Researcher: The target is a GmrSD restriction endonucleases N-terminal domain-containing protein from Vibrio: MGKILPRIIKSTASQTFISELVGVRVGYDQSDYPWAKKMLGKFPLPQWQRDSVWTAKQKISLIESAYYGFDLGAIVINTYDHDKKGNLIPFSDCLIDGQQRIGAMLDYIDSKFKVNGYYFNELSRQEQGSFMMRDIGLHKISCFEEEKLKMLYNHLNFSGTNHKESERA

The starting minibinder, our first template, is: MVKELTEEILELMKEANLTGEEKHDIREALSHLVNLAKWFVDEGSEESEEVIKEMEDIIKMLKEIIKKQKQ

Backbone model:
């Protein structure tokens, strides 16, 4: 075994708009992703991905960060491919990291909670567009081997340290 | 108008014999245009007219593909 660990996942990093992540995806639905547990917005979720666990306070904090211009962290998605029949292969387009953040943004644009005293549907269209235009990091990977995907998912979602609110600076 | 053009594009895609990559590319382009119309451009603006023109260009392309496939 060499002195350095091998690359096991191909990836590219870019920036995108929130609208590209939580916006409408035309012409696709759950039937394109029969392997998926469910859809979160436009993203199919693998069977082994955890359920949503964020509190309302955590969701509000994310949206405040978007408005203030704080870094939101990158969202990680997989690319796609097709089989010989033209069907998307398993794990195409799946969301690898950012489930809680995507869920929070979807709930916000569906006007399920207030930020700064206002629901999203109470904002002018220009104000709504200002949110939807916010830049967010996007890492697109290319991997269709389930065990490698699980390894990446676990590394991104479970290797950090959790902290209580009372431990804030 | 955007809704009607979207429906027409989807029907033409069913009629055309497209590769999986072509289907995906058109769906992604269409999704992008629908989101622009919904969130970023004002109805009646130059940008709105550009969105409509791009959707009409997709329709023209699909109709030409279908025409050539029937020859």
């Amino acid at each position: 075994m060499g002195k350095i660990l091998p690359r096991i996942i191909k990836s590219t990093a870019s920036q995108t708009f929130i609208s590209e992540l939580v916006g409408v995806r035309v012409g696709y639905d759950q039937s394109d992703y029969p392997w998926a547990k469910k859809m979160l917005g436009k993203f199919p979720l693998p069977q082994w991905q955890r359920d949503s666990v964020w509190t309302a306070k955590q969701k509000i904090s994310l949206i405040e960060s978007a408005y203030y211009g704080f870094d939101l962290g990158a969202i990680v998605i997989n690319t796609y491919d097709h089989d010989k029949k033209g069907n998307l292969i398993p794990f195409s387009d799946c969301l690898i990291d950012g489930q809680q953040r995507i869920g929070a943004m979807l709930d916000y644009i569906d006007s399920k909670f207030k930020v700064n005293g206002y629901y999203f549907n109470e904002l002018s269209r220009q104000e709504q567009g200002s949110f939807m235009m916010r830049d967010i990091g996007l890492h697109k990977i290319s991997c269709f081997e389930e065990e490698k995907l699980k390894m990446l998912y676990n590394h991104l979602n479970f290797s950090g340290t959790n902290h209580k609110e009372s431990e804030r600076a | 108008m955007v809704k009607e053009l979207t429906e027409e594009i989807l029907e033409l895609m069913k009629e055309a014999n497209l590769t999986g990559e072509e289907k995906h590319d058109i769906r992604e382009a269409l999704s992008h245009l629908v989101n622009l119309a919904k969130w970023f451009v004002d109805e009646g603006s130059e940008e709105s007219e550009e969105v409509i023109k791009e959707m009409e260009d997709i329709i023209k392309m699909l109709k030409e593909i279908i025409k050539k496939q029937k020859q």

Modeller: Every structure and effect on binding here is a computed prediction, not a measurement.

Researcher: Binder L10, in the first helix, rests against target V26. Is the L10→I variant a gain or a loss for binding?

Modeller: Seemingly neither; the prediction is a wash. Isoleucine also lies against V26, so either hydrophobic shape probably serves. The template stays, since only gains are carried forward.

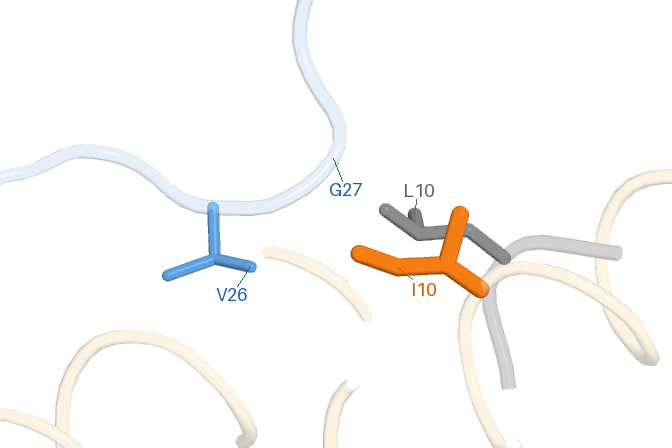
L10→I beside target V26 and G27, with the old side chain gray, the new one orange and target residues blue. These views use one predicted model apiece and draw its polar contacts as dashes; only those that persist from model to model count as bonds in the text.

Researcher: I'm thinking about E43→P, at a binder loop position with no lasting target contact. Worth it?

Modeller: Not for binding; no change is expected. Proline only grazes target R125, probably too lightly to matter.

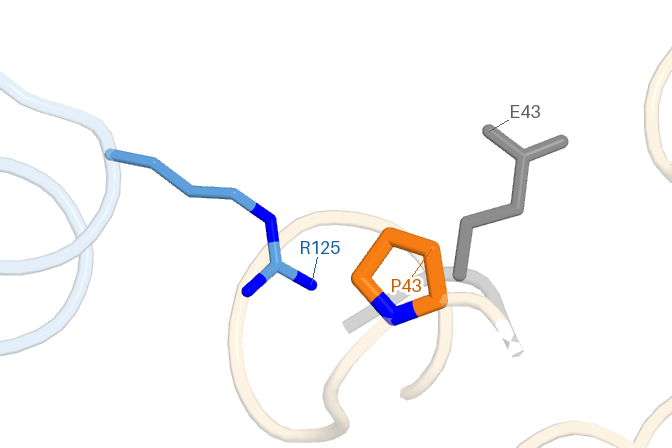
E43→P near target R125.

Researcher: In the binder's second helix, S31 hydrogen-bonds to the backbone of target V26. Weaker or stronger with S31→T?

Modeller: Neither, as modelled. Threonine keeps a hydroxyl and the same bond. Binder V34 and K38 gain contact with target V24 while binder E28 loses its salt bridge to target R25, changes that may offset each other.

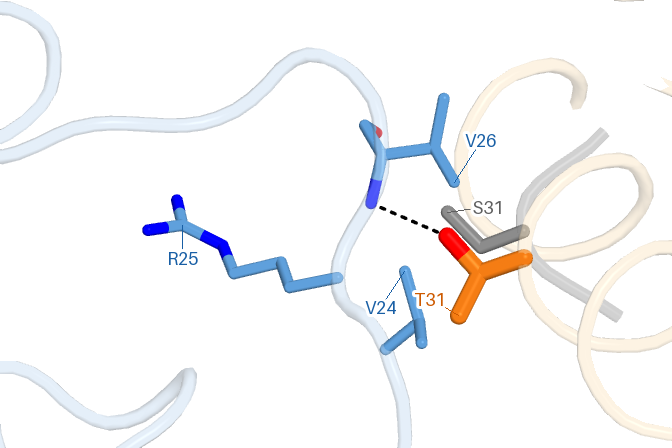
S31→T with target V24, R25 and V26.

Researcher: Along that helix, R27 contacts target G27 and Y28, E28 pairs with target R25, and S31 and N35 bond to the target backbone at V26 and V24. Is R27→K + E28→D + S31→E + N35→H a gain or a loss?

Modeller: A predicted loss. K27 and E31 form salt bridges with target D32 and K42, D28 bonds to target Y28, and H35 meets target S19 and E20. But the backbone bonds from positions 31 and 35 disappear. New charge pairs, which compete with water, may not repay that, though no substitution can be blamed individually.

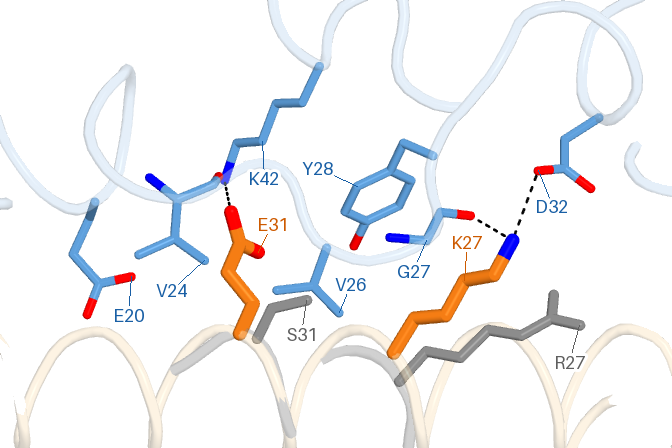
R27→K and S31→E with target residues including V26, G27, Y28, D32 and K42.

Researcher: Binder K23 has no stable partner, S31 and V34 contact target V26, and W39 lies against target F120, Q128 and M132. Is K23→W + S31→Y + V34→M + W39→E worth making?

Modeller: Probably not; binding is predicted to fall sharply. The variant has no reliable placement on the target, so its contacts are unknown. Putting a charge against the largely hydrophobic patch that held W39 is a plausible cause, but the other substitutions could contribute.

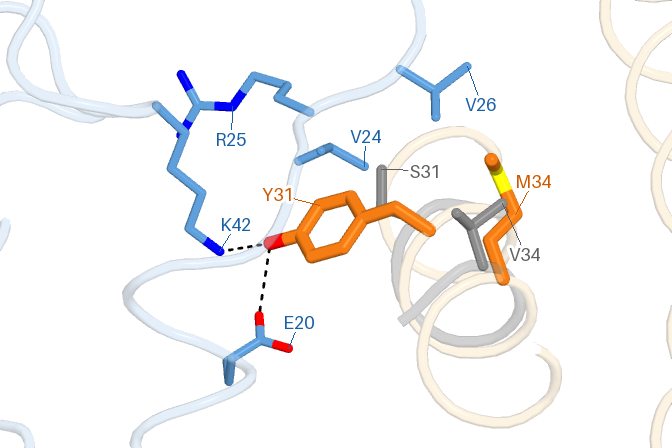
S31→Y and V34→M with target E20, V24, R25, V26 and K42.

Researcher: F40, ending the binder's second helix, touches target S19, M132 and M133. Weaker or stronger with F40→V?

Modeller: Neither, by prediction. Valine reaches only M133, which suggests the ring's wider contact brings little net benefit.

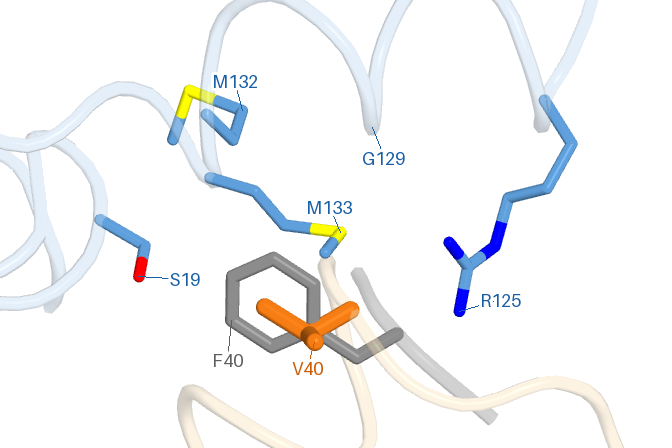
F40→V with target residues including S19, M132 and M133.

Researcher: And removing that same side chain altogether, with F40→G: gain or loss?

Modeller: A predicted gain, and this becomes the template. Glycine just brushes target M133, but binder W39 now packs against M133 and hydrogen-bonds to target Q128. Clearing position 40 may let the tryptophan settle in a way that valine doesn't permit.

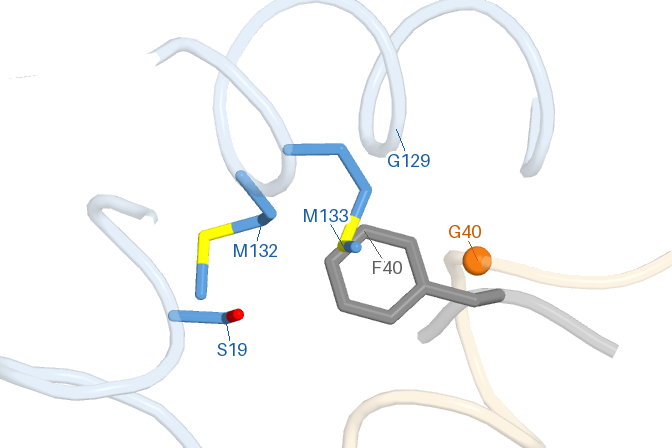
F40→G with target S19, G129, M132 and M133.

Researcher: Binder H32, midway along the helix, leans on target E20 and hydrogen-bonds to it. Is H32→Y worth it?

Modeller: Not for binding, which is expected to stay level. Tyrosine keeps the packing without the hydrogen bond, so that bond probably contributes little.

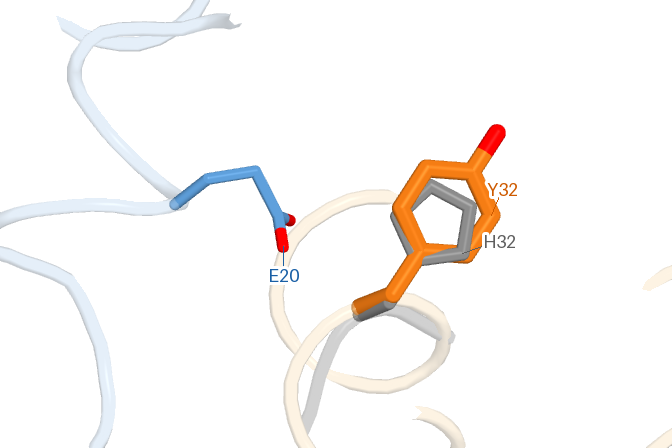
H32→Y beside target E20.

Researcher: Earlier in the helix, H24 sits against target Y80, L88 and D93, bonding to D93. Weaker or stronger with H24→F?

Modeller: Neither, as computed. Phenylalanine keeps those neighbours and adds target H82, but cannot hydrogen-bond. The extra packing may balance the missing bond.

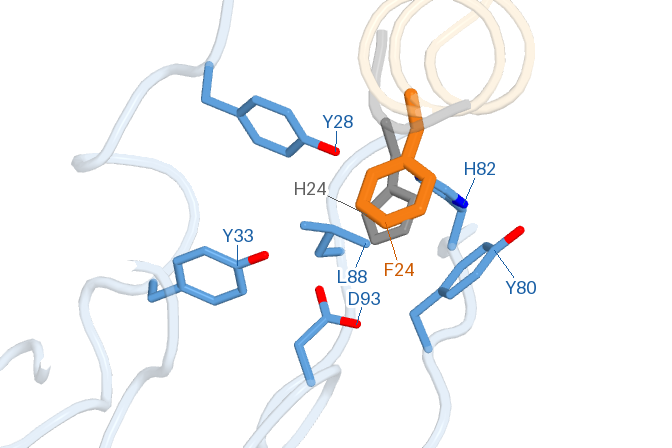
H24→F with target residues including Y80, H82, L88 and D93.

Researcher: Binder W39 now touches target V24, G129, M132 and M133, and bonds to Q128. Is W39→L a gain or a loss?

Modeller: A large predicted loss. Leucine contacts target S19, M132 and M133 but gives up V24, Q128 and G129. This patch seems to need a broad ring, with hydrophobicity alone falling short.

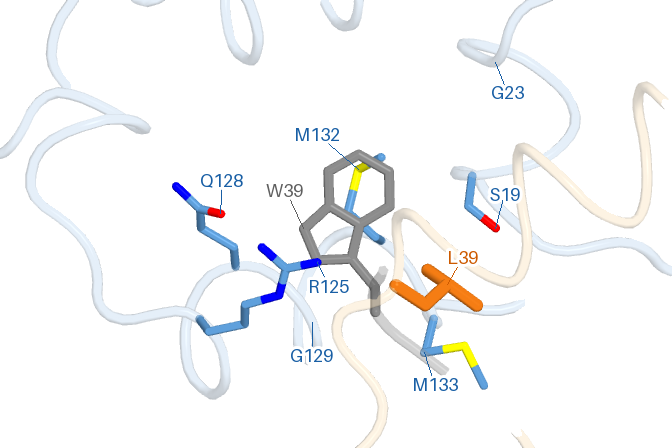
W39→L with target residues including S19, Q128, G129, M132 and M133.

Researcher: Binder E21 contacts target H82, K23 now pairs with target D32, S31 bonds to target V26, and W39 covers the patch around target M132. Is E21→A + K23→W + S31→F + W39→Y worth making?

Modeller: Probably, yes. A gain is predicted, and all four join G40 in the template. A21 scarcely reaches H82, W23 rests on target D32 and L88, and Y39 keeps a ring against target F120, Q128 and M132. F31 spreads across target E20, G23, V24, R25, Y28 and K42. That broad packing may outweigh the serine's lost bond, but its share isn't isolated. W23 and an aromatic at 31 also appeared in the poor variant carrying E39, so their context evidently matters.

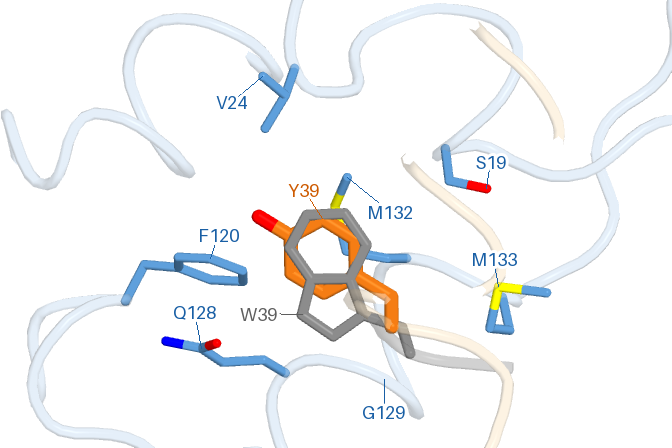
W39→Y with target residues including F120, Q128, M132 and M133.

Researcher: E7, in the binder's first helix, makes no persistent target contact. Weaker or stronger with E7→K?

Modeller: Neither, in the prediction. Lysine finds no partner either, so the charge reversal is probably too remote to matter.

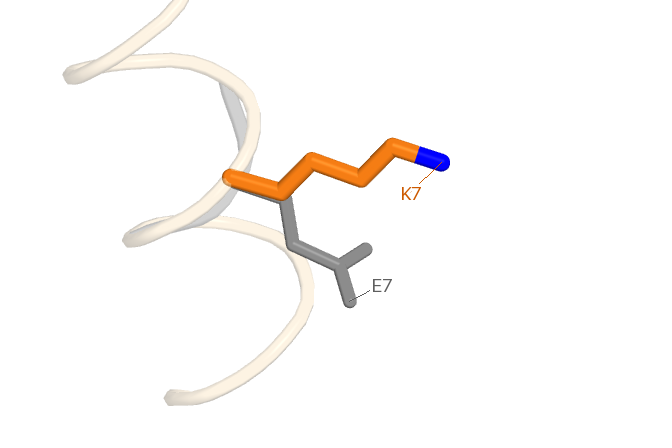
E7→K, with no target residue close enough to be drawn.

Researcher: Binder N35 fits against target G23 and V24 and hydrogen-bonds to the V24 backbone. Is N35→L a gain or a loss?

Modeller: A heavy loss is predicted. Leucine keeps those neighbours and adds target S19 and E20, but cannot make the bond. Binder R27 also loses its salt bridge to target D32, and binder L30 its contact with target V26. Since the two side chains are similar in size, the amide's bond probably helps hold the helix in position along this target loop.

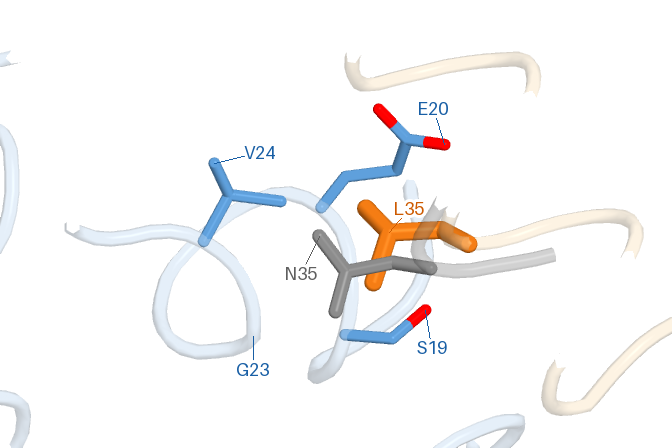
N35→L with target S19, E20, G23 and V24.

Researcher: Binder H24 bonds to target D93, and E28 to target Y28 and K42. Binder L36 skims target M133, and the backbone of loop residue V41 bonds to target R125. Is H24→Y + E28→L + L36→V + V41→L worth it?

Modeller: Probably not; predicted binding drops steeply, with no dependable arrangement to read contacts from. Leucine cannot reproduce the polar interactions of E28, which might matter, but the cause remains unresolved.

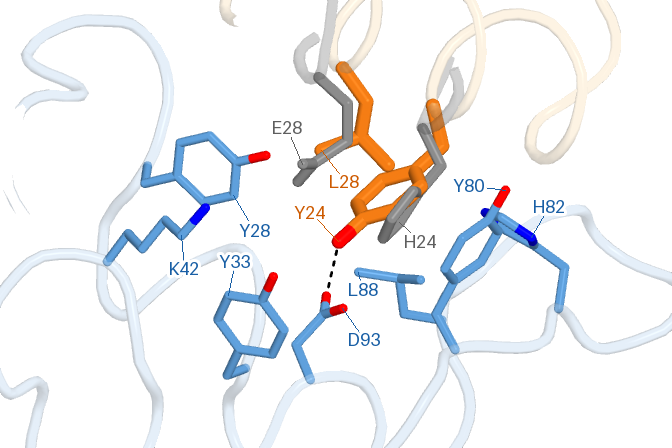
H24→Y and E28→L with target residues including Y28, K42, Y80 and D93.

Researcher: Binder R27 forms salt bridges with target D32 and D93, N35 bonds to target V24, the A37 backbone bonds to target R125, and G40 grazes target M133. Weaker or stronger with R27→F + N35→M + A37→E + G40→F?

Modeller: Much weaker, by prediction, and no trustworthy complex emerges. The variant removes arginine's charge and asparagine's amide, and restores a ring whose removal helped earlier. Any of these could hurt, as could the new glutamate.

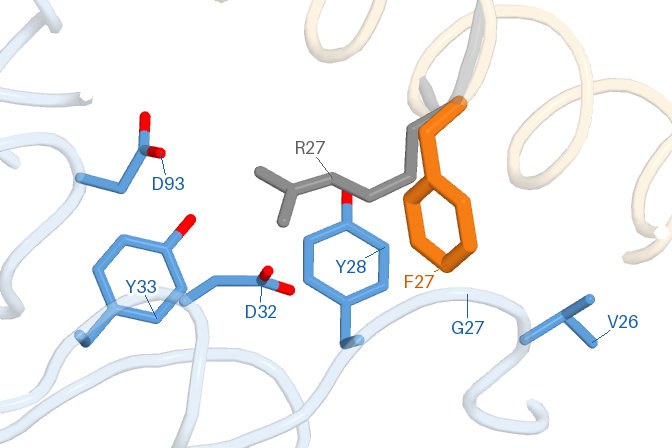
R27→F, with the variant laid onto the earlier design's pose, near target residues including Y28, D32, Y33 and D93.

Researcher: G20, at the start of the binder's second helix, only lightly touches target H82 and G86. Is G20→Q a gain or a loss?

Modeller: A gain, as modelled, so the template takes Q20. Its backbone hydrogen-bonds to that of target G86, and it lies along target N87 and L88, bonding to the L88 backbone too. Binder T19 and A21 also settle against this target loop. Glutamine's reach and amide probably secure an end of the helix that glycine left loosely attached.

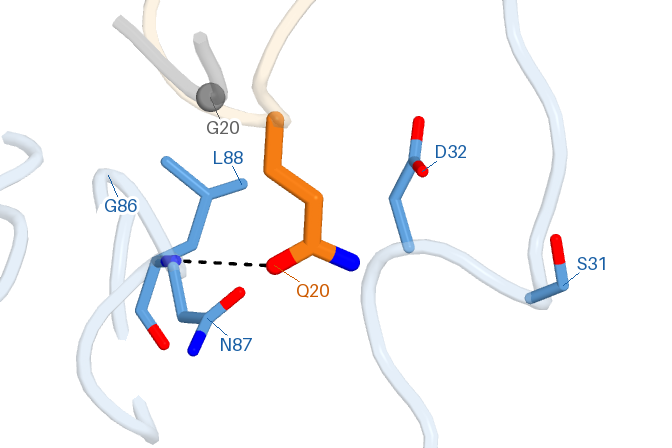
G20→Q, with the old binder laid onto the new pose, near target S31, D32, G86, N87 and L88.

Researcher: Which design comes out best overall?

Modeller: The one carrying G20→Q + E21→A + K23→W + S31→F + W39→Y + F40→G. It has a confidently modelled interface and is predicted to bind far better than the start. Its sequence is: MVKELTEEILELMKEANLTQAEWHDIREALFHLVNLAKYGVDEGSEESEEVIKEMEDIIKMLKEIIKKQKQ

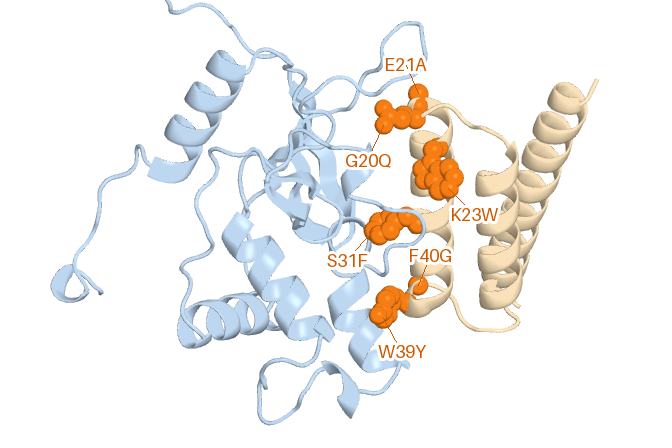
The whole final complex, with the target pale blue, the binder pale orange and side chains that differ from the start as orange spheres.

Researcher: What does this target want from a binder?

Modeller: The predictions favor a helix laid along the target loop from G23 to Y28 and held at both ends. The clearest preferences on the binder are glutamine at 20 to reach target G86 to L88, asparagine at 35 to bond to the target V24 backbone, an aromatic ring at 39 against target Q128 and M132, and glycine at 40, apparently to leave that ring room.

With less certainty, since they changed only in groups, the predictions favor binder F31 for broad packing, R27 facing acidic target D32, and E28 facing target Y28 and K42. Binder L10 and L30 supply hydrophobic contact with target V26, while the backbone at 37, 38 and 41 bonds to target R125.

Binder positions 7, 10, 24, 32 and 43 tolerate their single substitutions without benefit. The predictions argue against leucine at 35 or 39 and, more tentatively, against a charge at 39 or hydrophobic replacements at 27 and 28.